Antibody recognition of a secretion system C-terminal sorting domain

A protein face built largely from strands poses a mixed chemical problem when nonpolar side chains lie among acids and bases. A binder must cover the former without stranding the latter, which give up water on burial. Here that face belonged to a secretion system C-terminal sorting domain-containing protein from Candidatus Marinimicrobia, and the binder was an antibody Fv. All structures and effects on binding were computed by a prediction model, not measured in a laboratory.

Target sequence: MAENYALDPAYPNPFNVPFTLPFSLNESMHVTVDLFTLNGRKLMTVVDYDFGTGNHELMVNTDNLASDLYVVRTVINGHPNLQKVVLLK

Starting Fv: VH: EVQLVESGGDLVKPGGSLKLSCAASRFTFSDYWMSWVRQTPDKRLEWVATISSRGGATYYPDSVKGRFTISRDNAKNTLYLQMSSLRSEDTAMYYCARDEDTPMDYWGQGTSVTVSS VL: DVVMTQTPLSLPVSLGDQASISCRSSQSLLHDVGFTYLHWYLQKPGQSPKVLMYKASNRFSGVSDRFSGSGSGTDFTLKISRVEAEDLGVYFCSQHVVVYATFGAGTKLELK

In silico complex, binder last:
Amino acid sequence: MAENYALDPAYPNPFNVPFTLPFSLNESMHVTVDLFTLNGRKLMTVVDYDFGTGNHELMVNTDNLASDLYVVRTVINGHPNLQKVVLLK
Amino acid sequence: EVQLVESGGDLVKPGGSLKLSCAASRFTFSDYWMSWVRQTPDKRLEWVATISSRGGATYYPDSVKGRFTISRDNAKNTLYLQMSSLRSEDTAMYYCARDEDTPMDYWGQGTSVTVSS
Amino acid sequence: DVVMTQTPLSLPVSLGDQASISCRSSQSLLHDVGFTYLHWYLQKPGQSPKVLMYKASNRFSGVSDRFSGSGSGTDFTLKISRVEAEDLGVYFCSQHVVVYATFGAGTKLELK
């Protein structure tokens, strides 16, 4: 079954700033990426943008965050995807 | 504390149009996704639209898709809902709500829309 | 769509009673990061809904510890240990991560 996009795990994980979020799109789509604390407090909007077809690597710079566990929420085509990322400084 | 104030509700005839506004204050509006939720006369809650923090993505249920348009002006801290082709089943109290990974944590007081011939 | 089913629809109580409200979802609300995206709202008479509980068991800021939430997967319960007059109103459960929120029909907590 063909999918219109694929979202891969963020890497490195654990990371020491930055981490990369890879995804591929089979057609142009709107992608949002937001970063949260484990408790659900929003830290930043990474992107809220239209991406073209192809492979993308989104680098997420978190210079001002402490070592901790964070949640990345990626919404593509109305489908939220949640990942844990671990910052170890 | 977060403040959300809706306006623009009115009595309209079927097939009509109406634009609702929601003024936001006491938080950084441009950091948050925002939603409209309506409460019908039978007191049921129905989500009707969501917009991403910078306005790049919008989402609707099938019941309003193609008839309603959510938008925002982050410079004015204002959320909008443009409603067209209104039907009697669109009669409801319309709330704006701050939306994110947590629940819709703050709701306005609502603005009333009645669609009646 | 994720269907949320609340029982009972009406719950008559006396002040000081314990109260229990059930919510079932048509799909598991547990997500890969380990959170359960089930929320509770209270709408007091003449007011808009206000968040009460989030992610099944967490009380929102300012909510009395008389409220507790439990459950996972598809079956959830909100409990009130001692009902006070300020607790009267309609309780809604909802599933929600960011879009496509759905709500239960509500449970009206009212005096006998």

HC and LC mark the antibody's heavy and light chains, each numbered sequentially; residues without a chain label belong to the target. Each step was made on the running best and compared with it, beginning with the starting Fv.

1. The first swap was HC D101W, in CDR-H3, where the aspartate had rested against F36. The predicted effect was positive, and the swap was kept. The tryptophan lay on V75 and P80, and HC W33 gained a hydrogen bond to D34, although a few LC contacts lapsed. An indole probably suited this nonpolar patch better than a carboxylate did.

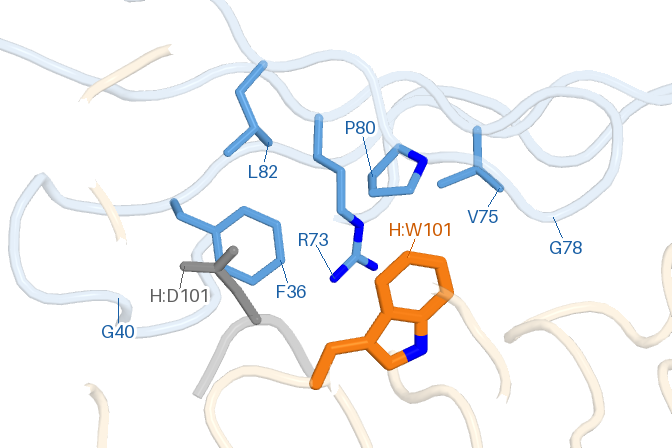
HC D101W near F36, V75 and P80, with the old side chain gray, the new one orange and target residues blue. These views use one predicted model apiece and draw its polar contacts as dashes; a bond that most other predictions lack is treated as absent in the text.

2. HC S52R + HC W101Y replaced a CDR-H2 serine hydrogen-bonded to D48 and the tryptophan on V75 and P80. The predicted effect was strongly negative. No reliable complex emerged; arginine may have been too long despite the nearby acid, but the tyrosine could also have been responsible.

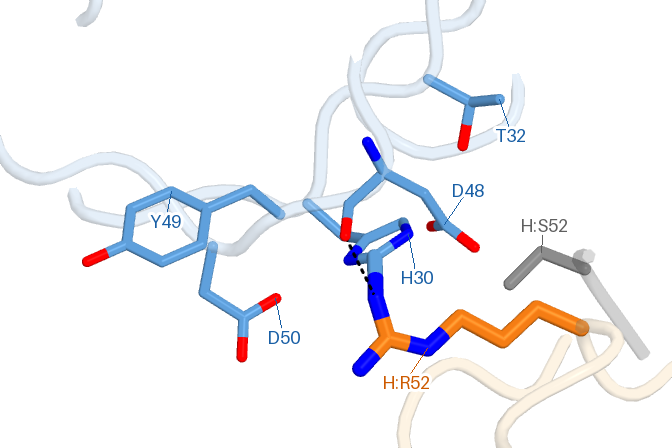
HC S52R with H30, T32 and D48.

3. HC S52Y + HC G56H + LC Y54E altered the same serine, a glycine whose backbone bonded to H30, and a framework tyrosine that grazed N39. Together they had a large negative predicted effect. The model could not place the antibody with confidence, perhaps because two new rings crowded CDR-H2.

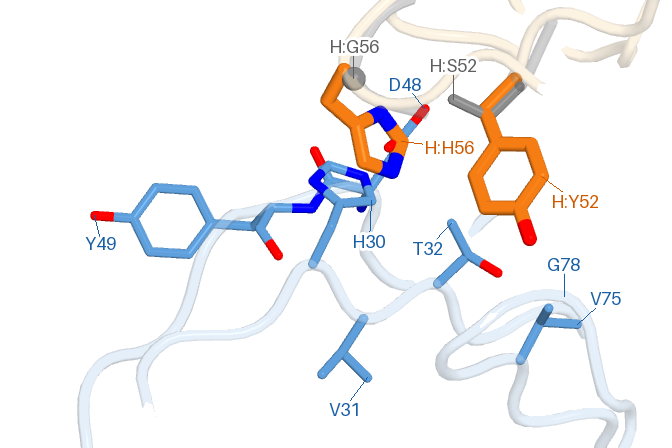
HC S52Y + HC G56H overlaid on the earlier pose, near H30, T32 and D48.

4. HC S53G removed a hydroxyl that had hydrogen-bonded to T45. The predicted effect was sharply negative. Glycine only brushed D48, while HC Y32 left K42 and HC W33 lost its bond to D34. The serine apparently helped hold neighboring contacts in register.

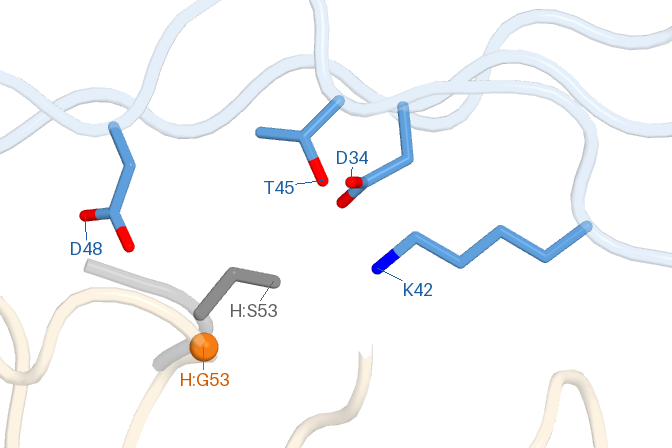
HC S53G with D34, K42, T45 and D48.

5. LC V99D changed a CDR-L3 valine that had lain against G78 and shared a backbone hydrogen bond with it. This step was strongly negative in the prediction. The aspartate scarcely reached G78, HC W33 lost D34 and V75, and HC W101 picked up F36 and L82. A charge with no partner may have shifted the whole fit.

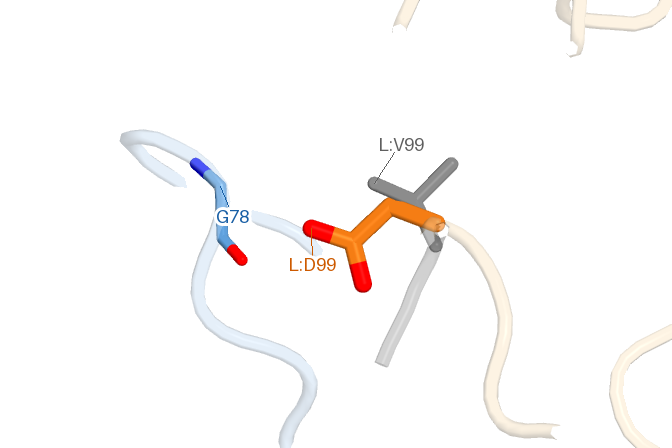
LC V99D beside G78.

6. LC V98L lengthened a valine that had only skimmed G78, H79 and P80. The predicted effect was negative and large. No trustworthy binding geometry was found, a result the valine's faint contacts did not explain.

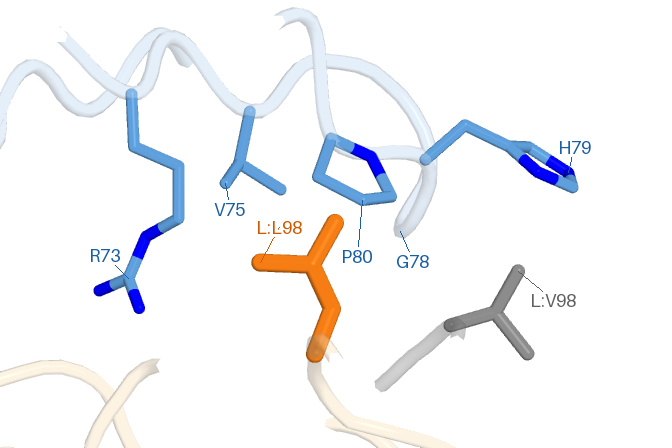
LC V98L overlaid on the earlier pose, near G78, H79 and P80.

7. HC D31L + HC S52I + LC F35N touched three loops. The aspartate's backbone had bonded to K42 and T45, the serine had bonded to D48, and the phenylalanine had covered L38 and V71. The predicted effect was heavily negative, with no dependable complex. Losing a hydroxyl beside an acid, or putting an amide on a nonpolar patch, could each have contributed.

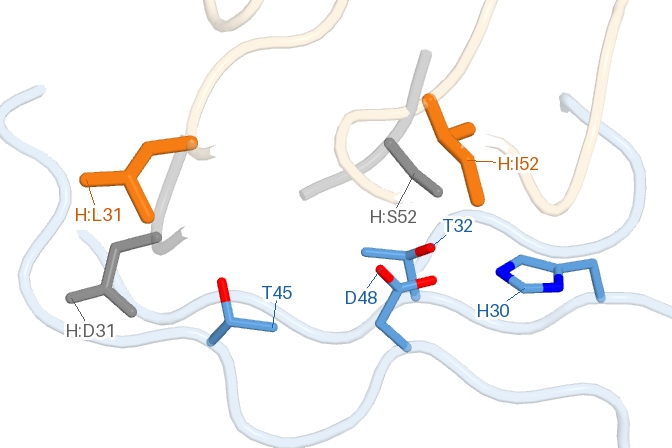
HC S52I + HC D31L with T32, T45 and D48.

8. LC Y54G removed the framework ring that grazed N39. The predicted effect was neutral, and the running best stood. Glycine made no lasting target contact and LC V99 eased off G78, suggesting that the ring had contributed little.

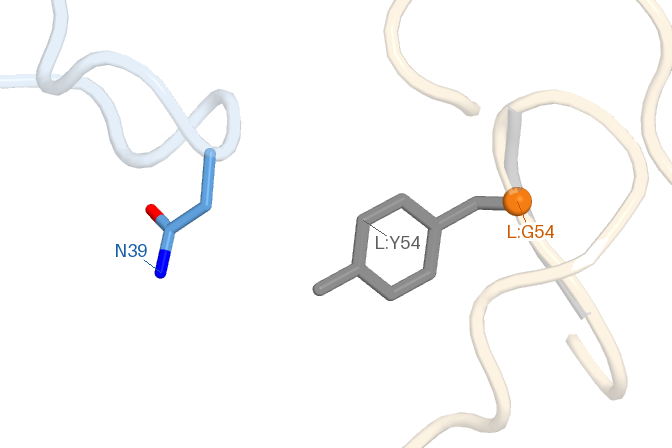
LC Y54G near N39.

9. HC A57N enlarged a CDR-H2 alanine nestled against H30. A strongly negative predicted effect followed. The docking became uncertain, plausibly because a polar amide did not fit where a methyl group had.

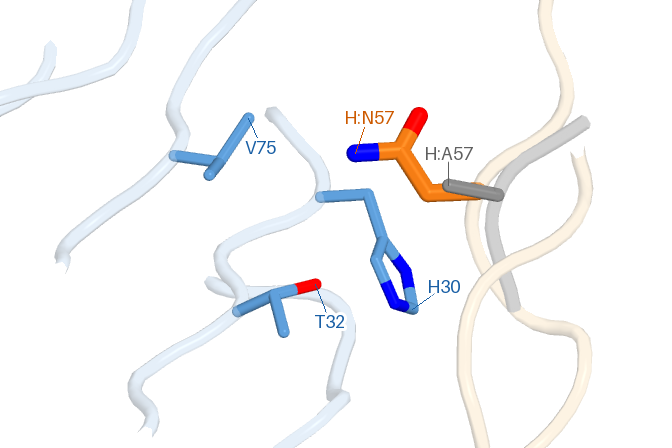
HC A57N with H30, T32 and V75.

10. HC S52T + LC K55Q changed the serine bonded to D48 and a CDR-L2 lysine bonded to the backbone of N39. The predicted effect was strongly positive, and both swaps were carried forward. Both hydrogen bonds survived, and the threonine also leaned on T32. HC G56 gained a backbone bond to D48 and HC T102 settled on G40, while LC H31 released P80. Adding a methyl while keeping the hydroxyl may have tightened the fit, though neither swap was tested alone.

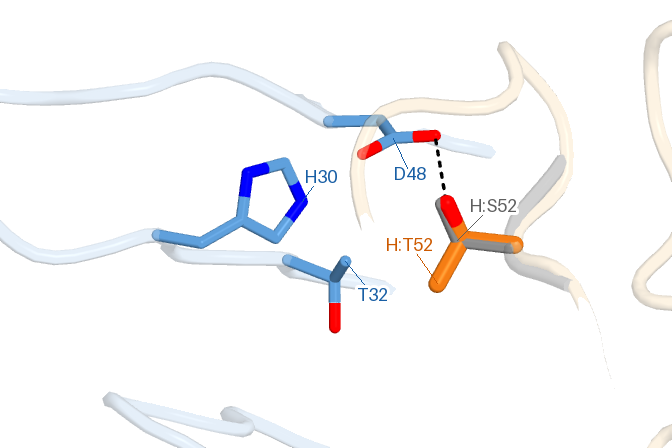
HC S52T with H30, T32 and D48.

11. LC F35L + LC V97S + LC V98Q replaced the CDR-L1 ring on L38, V71 and L82, a valine just touching P80, and a valine with no stable contact. The predicted effect was positive, and all three entered the running best. Leucine retained only V71, while serine and glutamine brushed P80. The contacts did not explain the gain, although polar groups may have suited the loosely engaged CDR-L3 positions.

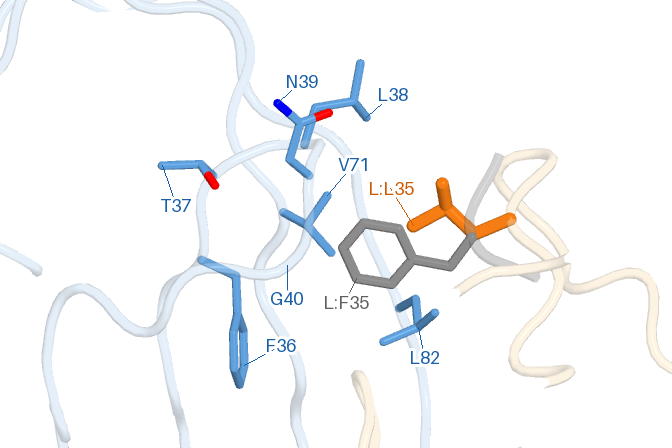
LC F35L with L38, V71 and L82.

12. LC S97Q extended the serine at the fringe of P80. The prediction was essentially unchanged, so serine stayed. Glutamine touched P80 just as lightly, consistent with a peripheral position that accepted either polar residue.

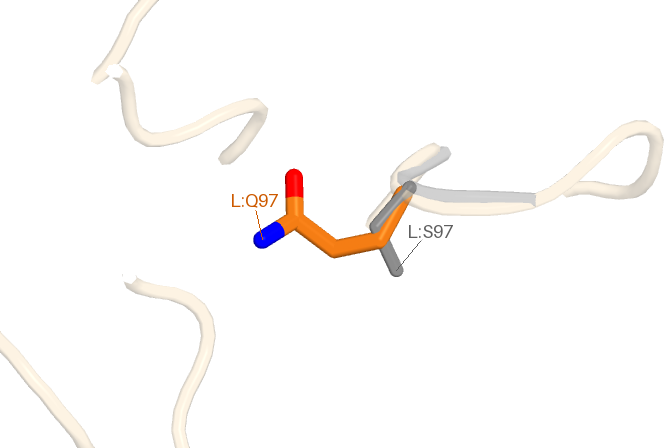
LC S97Q, with no target residue close enough to be drawn.

13. HC T52K replaced the threonine that met T32 and bonded to D48. On its own, this swap had a large negative predicted effect. No convincing complex remained. Lysine might have paired with D48, but the site seemed to require a short hydroxyl side chain, in keeping with the steps that put arginine, tyrosine or isoleucine there.

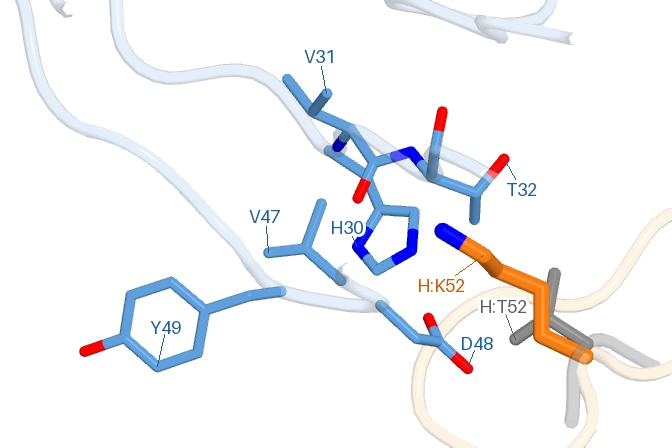
HC T52K overlaid on the earlier pose, near H30, T32 and D48.

14. HC S53N + HC G55T altered two residues with backbone bonds to D48, the serine also bonding to T45. The predicted effect was strongly negative. Asparagine kept both bonds and threonine bonded to H30 and D48, but three others vanished: HC D31 to T45, HC W33 to D34 and HC G56 to D48. The added bulk probably bought local contacts at the expense of the surrounding network.

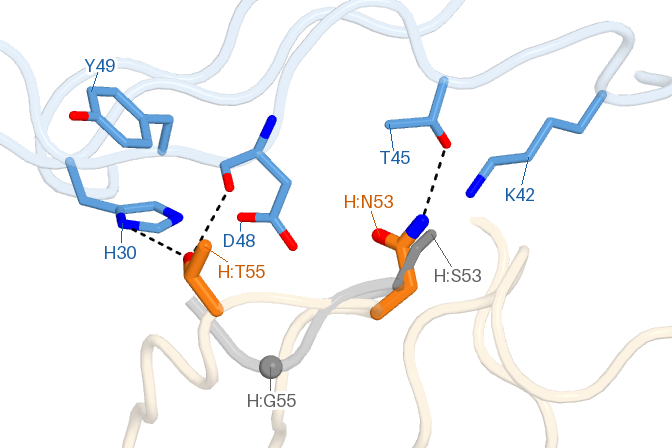
HC S53N + HC G55T with H30, T45 and D48.

15. HC E100I + LC H31G removed a CDR-H3 glutamate and a histidine resting on L82. The glutamate had formed salt bridges with K42 and R73, a backbone bond to R73 and contacts with F36, while lying near the like charge of D34. The predicted effect was steeply negative. Isoleucine touched only K42, glycine held nothing, HC W101 slid from V75 and P80 to L82, and LC L35 left V71. The lost salt bridges were a likely cause, though the missing histidine may also have mattered.

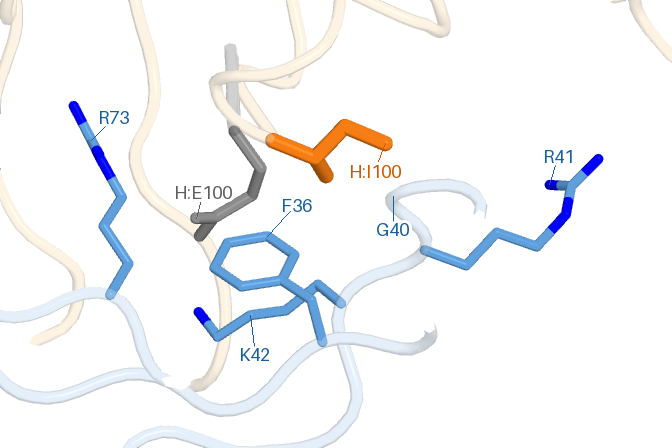
HC E100I with F36, K42 and R73.

16. HC W101D restored the original aspartate in place of the indole, which now covered R73, V75 and P80. The predicted effect was strongly negative. The model no longer found a credible arrangement, suggesting that broad nonpolar coverage mattered more here than a possible charge pair with R73.

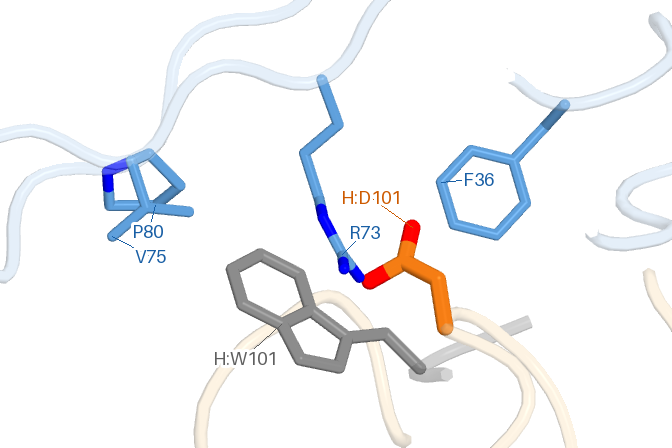
HC W101D with R73, V75 and P80.

17. HC E100I + HC T102S changed the bridging glutamate and a threonine that lay on G40 and bonded to its backbone. The pair gave a large negative predicted effect and no reliable docking. Serine could in principle have kept that bond, so the lost charge was the likelier cause.

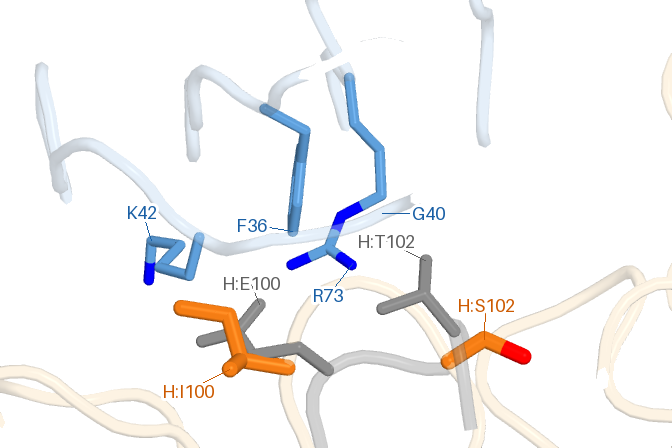
HC E100I + HC T102S overlaid on the earlier pose, near G40, K42 and R73.

18. HC E100I + HC W101M replaced both the glutamate at K42 and R73 and the tryptophan on R73, V75 and P80. Here the predicted effect was again strongly negative, and the complex was left undefined. Every variant bearing HC E100I had fared badly, which implicated the salt bridges, although that swap was never isolated.

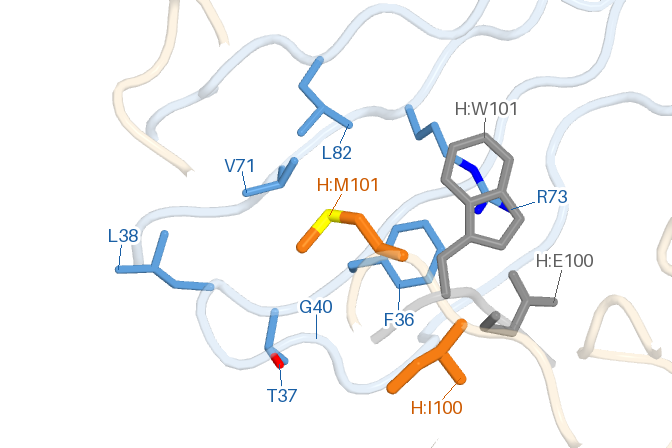
HC W101M + HC E100I with F36, V71 and R73.

The best design overall came from step 11. It carried HC S52T + HC D101W + LC F35L + LC K55Q + LC V97S + LC V98Q, had a confidently modelled interface, and was predicted to be far better than the start.

Final Fv: VH: EVQLVESGGDLVKPGGSLKLSCAASRFTFSDYWMSWVRQTPDKRLEWVATITSRGGATYYPDSVKGRFTISRDNAKNTLYLQMSSLRSEDTAMYYCARDEWTPMDYWGQGTSVTVSS VL: DVVMTQTPLSLPVSLGDQASISCRSSQSLLHDVGLTYLHWYLQKPGQSPKVLMYQASNRFSGVSDRFSGSGSGTDFTLKISRVEAEDLGVYFCSQHSQVYATFGAGTKLELK

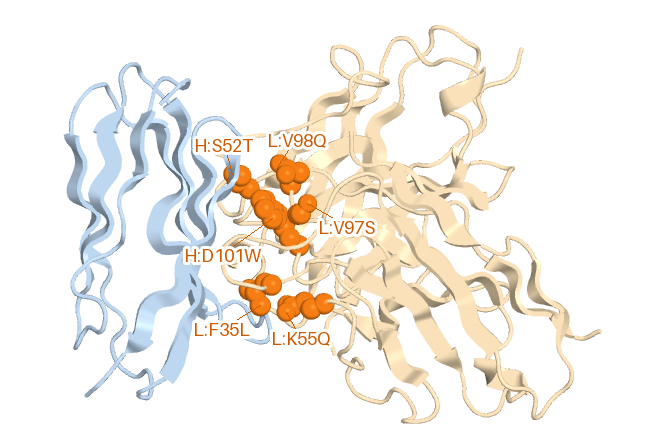
The final complex, with the target pale blue, the binder pale orange and side chains that differ from the start as orange spheres.

For this target, the predictions favored an acid at HC 100 to meet K42 and R73, beside a large aromatic at HC 101 over V75 and P80. They favored a compact CDR-H2 around H30, T32, T45 and D48, with short hydroxyl side chains at HC 52 and 53, glycines at HC 55 and 56, and alanine at HC 57. HC W33 spanned T32, D34 and V75, while nonpolar LC V33, LC L35 and LC V99 met L82, V71 and G78, respectively. LC 54 tolerated loss of its ring, and LC 97 took either polar residue tried. The predictions disfavored long or bulky side chains in CDR-H2, loss of the HC 53 hydroxyl, aspartate at HC 101 or LC 99, leucine at LC 98, and combinations that removed the HC 100 charge.